Biochemist: The target is a putative Se/S carrier protein-like domain-containing protein from Eubacteriales: MEACYYLLTFDRSQSALSAERVLRPRVPVQVMPTLRQLSVSCGISLRVEREHYPALAAALRDALLSPEEYRLYYVDHTQIKEMKEG

The starting nanobody, numbered sequentially like the target, is: QLQLVETGGGLVKPGGSLRLSCVVSGFTFSNVTDAWVRQAPGKELEWVSSIDSDDGSTYYEDSVKGRFTISTDNAKNTLYLQMSSLKPEDTAVYYCARYHKANESTIRIHWGQGTQVTVSS

A model of the two together, with the target as the first chain:
Amino acid sequence: MEACYYLLTFDRSQSALSAERVLRPRVPVQVMPTLRQLSVSCGISLRVEREHYPALAAALRDALLSPEEYRLYYVDHTQIKEMKEG
Amino acid sequence: QLQLVETGGGLVKPGGSLRLSCVVSGFTFSNVTDAWVRQAPGKELEWVSSIDSDDGSTYYEDSVKGRFTISTDNAKNTLYLQMSSLKPEDTAVYYCARYHKANESTIRIHWGQGTQVTVSS
Repeated sequence: MEACYYLLTFDRSQSALSAERVLRPRVPVQVMPTLRQLSVSCGISLRVEREHYPALAAALRDALLSPEEYRLYYVDHTQIKEMKEG
Repeated sequence: QLQLVETGGGLVKPGGSLRLSCVVSGFTFSNVTDAWVRQAPGKELEWVSSIDSDDGSTYYEDSVKGRFTISTDNAKNTLYLQMSSLKPEDTAVYYCARYHKANESTIRIHWGQGTQVTVSS
């Protein structure tokens, strides 16, 4: 069974590619296809392993990505759930 | 209670073919995504293919494009993966999974127990 992880999704491919470039120096990310259930318009998502969440959280708090450009999910063995900042 | 059961795995020579089946029973949902995911020995889970129930759109991981075909038979509540031109690197336990939107913020995932595919001389 797959380990638990975080997932960033995007509405546009440009946003996903930009996010990958911005995050990669600070946060290990894995590109993967987006489930239709999460986005109808963009097929690119970024997976971040659980142990790297502190780095991801810091990057998001530092506004390296505009909040309007992405959605953040937590994936476990039974579900994918959107996380709210705040 | 939703259950998914995979069958059809086995030992096959390189270049051979297999068809995997995943029978879904219990309560069903509209607008699902069904998927095949595999795990090779010592490797992480790898998404292989998926199909959306709403329009039948199919998607494939690059290494299986042209060799594998995902399909469904809604009358039998069954998901299929037709595998052709099998290679030793396709050796793995294959799982079916069903994703459905439980609410605006949550996708629920249901897994089968897996079926072993071994491609070897």

Structural biologist: All the structures and binding effects here come from computation rather than measurement.

Biochemist: What does D52E/Y59W/I109N do to the nanobody?

Structural biologist: It scores far below the starting sequence. Originally, binder Asp52 makes a salt bridge and Tyr59 a hydrogen bond with target Arg36, while binder Ile109 lies against target Thr78, Gln79 and Ile80. The variant cannot be placed reliably, so its own contacts are unknown.

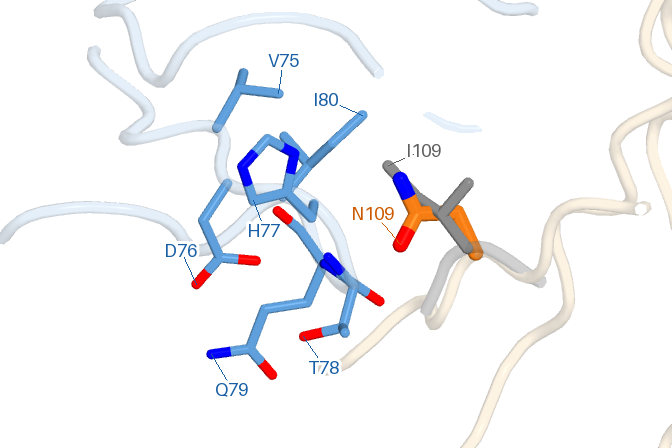
I109N is overlaid on the parent's pose near target Thr78, Gln79 and Ile80, with the old side chain gray, the new one orange and target residues blue. Each close-up shows one of several predicted models, with close polar atoms joined by dashes; some don't hold up in repeat predictions, and the text doesn't count them.

Biochemist: What about D52N/Y99F/S105P?

Structural biologist: Predicted affinity decreases sharply, and no dependable pose emerges. In the parent, binder Tyr99 rests on target Leu35 and Ile80, and binder Ser105 hydrogen-bonds to target Glu82, backbone to backbone. Proline could disturb that pairing, but Asp52's charge and Tyr99's hydroxyl disappear too.

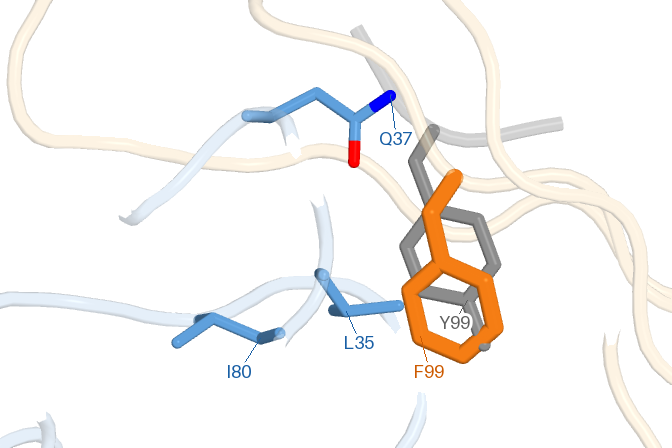
Y99F is shown with target Leu35, Gln37 and Ile80.

Biochemist: And N31D/S105R/I109W?

Structural biologist: It comes out far behind in the prediction. The parent's Asn31 makes a backbone hydrogen bond to target Gln37, and its Ser105 and Ile109 pair with the target's backbone. Tryptophan might crowd that pairing, though without a trustworthy structure this is conjecture.

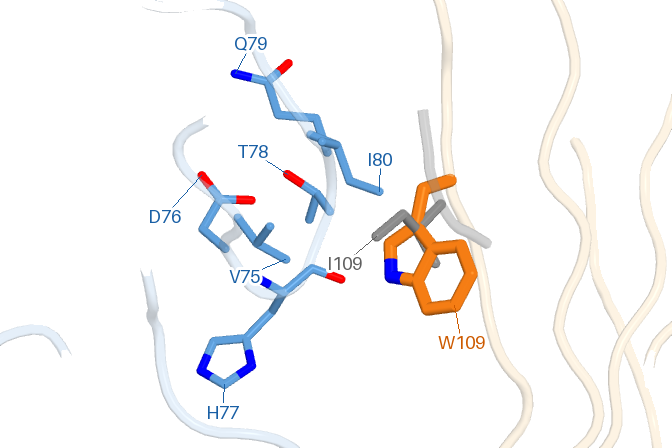
I109W is overlaid on the parent's pose beside target Thr78, Gln79 and Ile80.

Biochemist: How does D52Y/D54G/I107V fare?

Structural biologist: Predicted affinity increases greatly, and this becomes the parent sequence. The binder gives up two salt bridges to target Arg36: Tyr52 now simply packs against it, and Gly54 makes no lasting contact. Binder Val107 keeps isoleucine's contacts with target Leu38 and Ile80 but leaves Gln37, which binder Lys101 now touches. An aromatic ring may suit arginine's flat end, and valine may fit more easily, but their contributions cannot be separated.

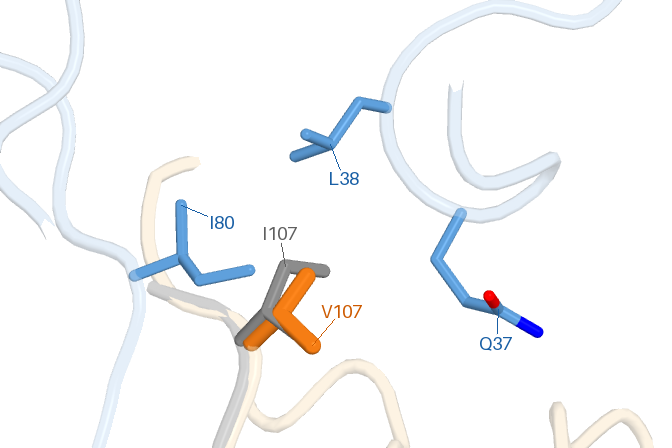
I107V is shown with target Gln37, Leu38 and Ile80.

Biochemist: From that parent, what does S57R/Y59F/S105G do?

Structural biologist: It underperforms badly in silico. Binder Ser57 and Tyr59 both lose their hydrogen bonds to target Arg36, and the new Arg57 puts a positive charge beside it, probably causing repulsion. Binder Phe59 settles against target Pro33, while Gly105 keeps the backbone bond to target Glu82.

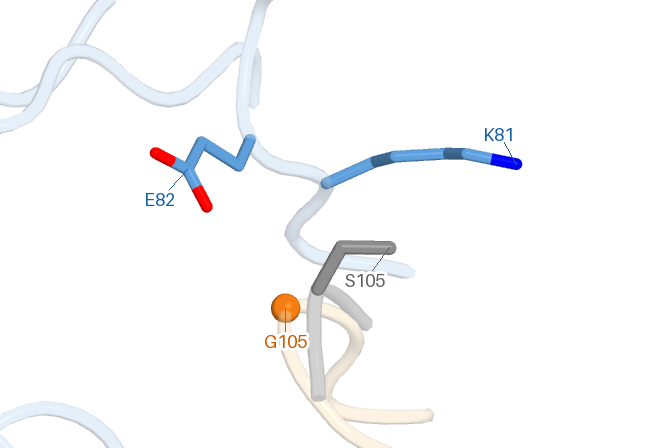
S105G appears beside target Lys81 and Glu82.

Biochemist: What happens with T33Q/S105L/V107H?

Structural biologist: This variant scores far below the parent and has no reliable pose. The parent's Thr33 touches target Leu35 and hydrogen-bonds to target Gln37. Glutamine may be too long there, and polar histidine may poorly replace valine against target Leu38 and Ile80.

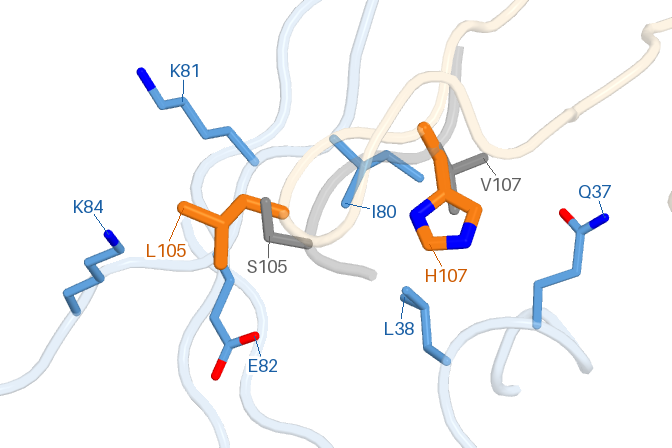
V107H and S105L are shown near target Leu38, Ile80 and Glu82.

Biochemist: And with T33W/S105P/V107I?

Structural biologist: Predicted affinity decreases steeply, and the binding geometry is unresolved. Tryptophan could overfill the space binder Thr33 occupies by target Leu35 and Gln37. Proline, lacking an amide hydrogen, could also upset the backbone pairing with target Glu82.

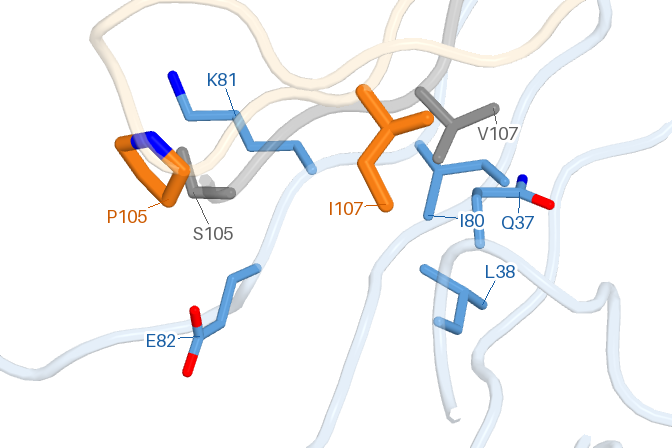
V107I and S105P appear with target Leu38, Ile80 and Glu82.

Biochemist: Where does Y52D/Y99F/R108K land?

Structural biologist: Far behind in the prediction. It removes the binder's ring against target Arg36 and alters the one against target Leu35 and Ile80, whereas binder Arg108 only grazes target Thr78 and Gln79. The tyrosine substitutions seem likelier causes, but there is no credible pose to check.

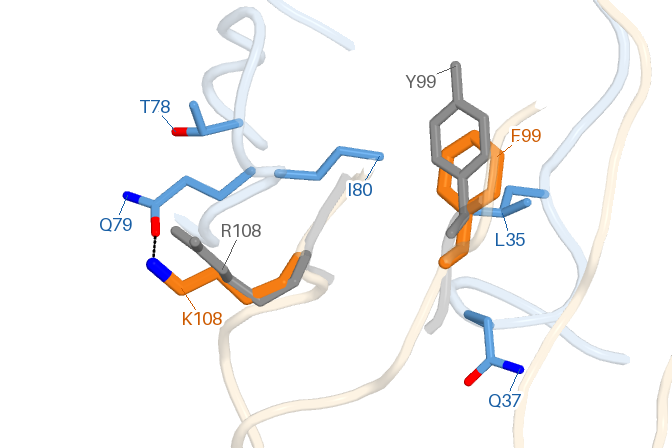
Y99F and R108K are shown with target Leu35, Thr78, Gln79 and Ile80.

Biochemist: How about T33S/T106V/V107I?

Structural biologist: It scores far below the parent. Binder Ser33 keeps the hydrogen bond to target Gln37 but loses threonine's contact with target Leu35. Binder Val106 touches target Lys81 as well as Gln79. Binder Ile107 regains contact with Gln37, and binder Lys101 loses it. With other contacts gained elsewhere, these changes don't readily explain so large a drop.

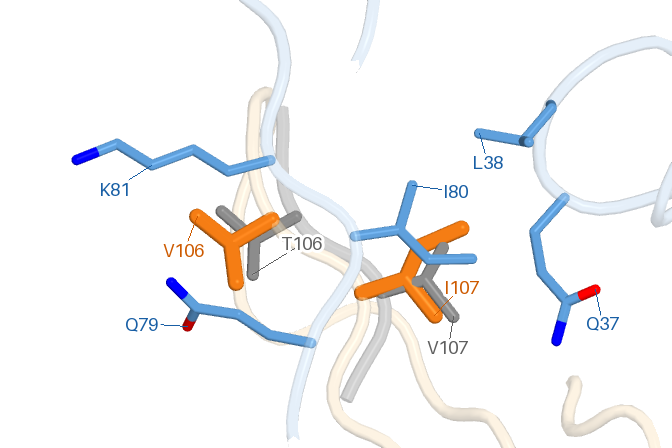
V107I and T106V appear among target Gln37, Leu38, Gln79, Ile80 and Lys81.

Biochemist: What does N31D/Y59E/R108L give?

Structural biologist: It outperforms the parent in silico and is carried forward. Binder Asp31 loses the backbone bond to target Gln37, and Glu59 trades a hydrogen bond to target Arg36 for packing on target Pro33. Binder Leu108 stays peripheral, while Trp111 gains packing on target His77. Extra negative charge might complement Arg36, but no new salt bridge appears, so the cause is uncertain.

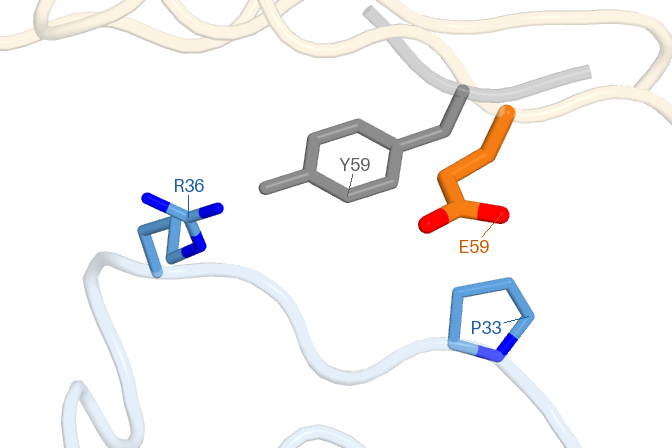
Y59E is shown with target Pro33 and Arg36.

Biochemist: On this parent sequence, what about D31N/E59Y/I109R?

Structural biologist: There is a large decrease in predicted affinity. Binder Asn31 and Tyr59 recover their hydrogen bonds. Binder Arg109 keeps isoleucine's contacts and adds others, including a salt bridge with target Glu2 and a hydrogen bond to target Asp76's backbone. Stripping water from arginine may cost more than these repay, though the reversions could also matter.

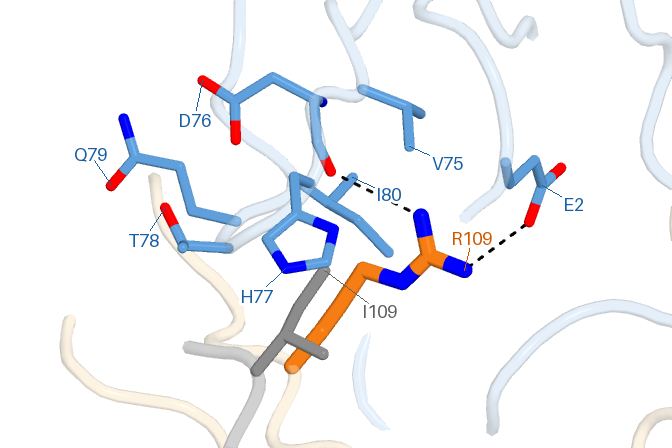
I109R is shown near target Glu2, Asp76 and Thr78.

Biochemist: And Y52D/S105T/I109R?

Structural biologist: That comes out far behind in the prediction too. Binder Arg109 makes the same additional contacts, and Thr105 adds packing on target Glu82. Binder Asp52 touches target Arg36 without a salt bridge, and binder Lys101 swaps packing on target Gln37 for a backbone hydrogen bond. Losing the ring or introducing arginine could each be responsible.

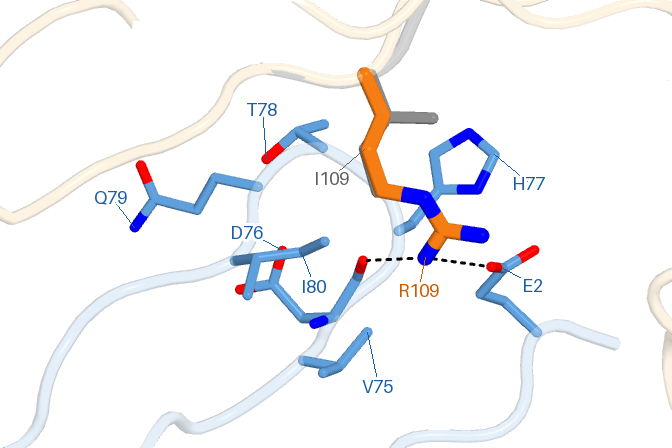
I109R appears with target Glu2, Asp76, Thr78 and Ile80.

Biochemist: How does D31N/Y52D/V107I compare?

Structural biologist: It underperforms the parent by a wide margin in silico. Binder Asn31 and Ile107 regain their contacts with target Gln37, but Asp52 forms no salt bridge with target Arg36, and binder Ser57 loses its hydrogen bond there. All three substitutions are reversions, suggesting that at least one of the replaced residues matters.

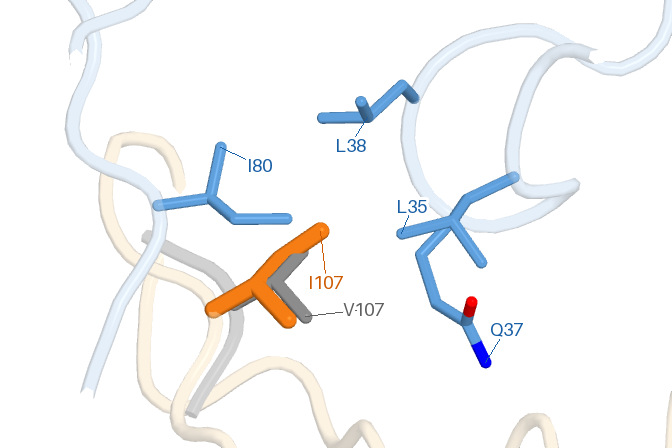
V107I is shown among target Leu35, Gln37, Leu38 and Ile80.

Biochemist: What is the result for S57L/Y99E/V107L?

Structural biologist: It scores far below the parent, with no convincing placement on the target. Leucine cannot reproduce binder Ser57's side-chain hydrogen bonding near target Arg36, and glutamate probably suits the hydrophobic target Leu35 and Ile80 less well than binder Tyr99 does.

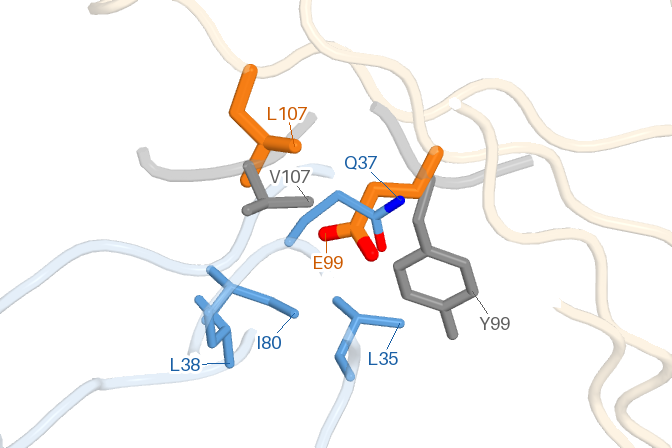
V107L and Y99E are overlaid on the parent's pose near target Leu35, Leu38 and Ile80.

Biochemist: And for V32L/Y99W/L108Y?

Structural biologist: Predicted affinity decreases greatly. The parent's Val32 and Leu108 only brush the target, while its Tyr99 sits against target Leu35 and Ile80. All three side chains grow, so crowding is plausible, but the modelled arrangement is too uncertain to tell.

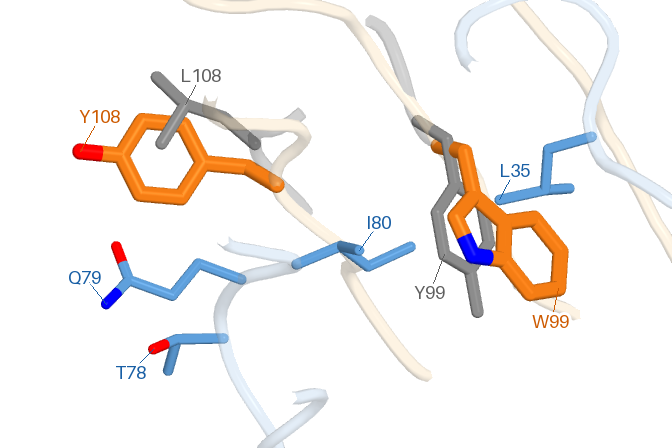
Y99W and L108Y appear with target Leu35, Thr78, Gln79 and Ile80.

Biochemist: What about T33S/S105E/V107M?

Structural biologist: The prediction puts it far behind. Binder Glu105 adds a salt bridge with target Lys84, but Ser33 again loses contact with target Leu35. Binder Met107 reaches target Leu35 and Gln37 and stops packing on Ile80, although their backbone bond survives. The altered packing may outweigh the new charge pair.

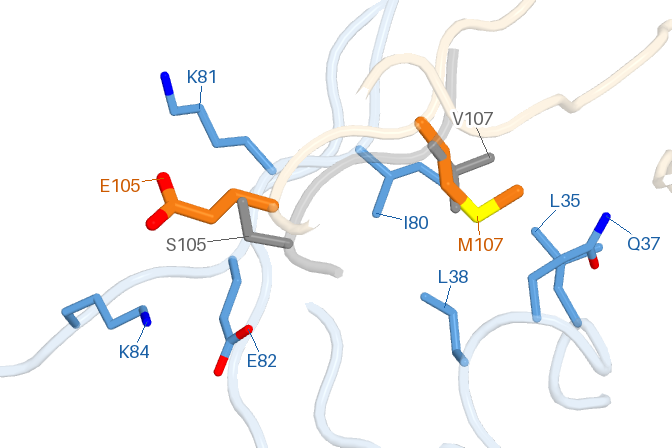
V107M and S105E are shown with target Leu35, Ile80, Glu82 and Lys84.

Biochemist: Which sequence is best overall?

Structural biologist: The one combining D52Y/D54G/I107V with N31D/Y59E/R108L. It scores far above the start, with a moderately confident predicted interface: QLQLVETGGGLVKPGGSLRLSCVVSGFTFSDVTDAWVRQAPGKELEWVSSIYSGDGSTEYEDSVKGRFTISTDNAKNTLYLQMSSLKPEDTAVYYCARYHKANESTVLIHWGQGTQVTVSS

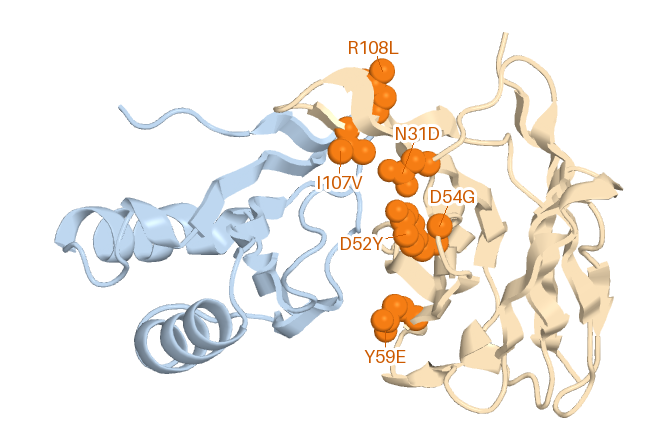
The final complex has the target in pale blue and the binder in pale orange, with side chains that differ from the start as orange spheres.

Biochemist: So what does this target want from a binder?

Structural biologist: The predictions favor a CDR3 loop whose residues 105, 107 and 109 pair with the backbone of target Glu82, Ile80 and Thr78. The preferred side chains there are small serine, compact valine and nonpolar isoleucine, with binder Tyr99 covering target Leu35 and Ile80 and binder Thr33 meeting target Leu35 and Gln37. Around target Arg36, they favor the binder's aromatic Tyr52, acidic Asp55 and hydrogen-bonding Ser57.

They disfavor variants with positive charge beside Arg36, proline at binder position 105, larger residues at 107, or replacements for Thr33, Tyr99 or Ile109, and extra salt bridges alone don't guarantee higher predicted affinity. Because the substitutions always come in groups, each single-position preference remains an inference.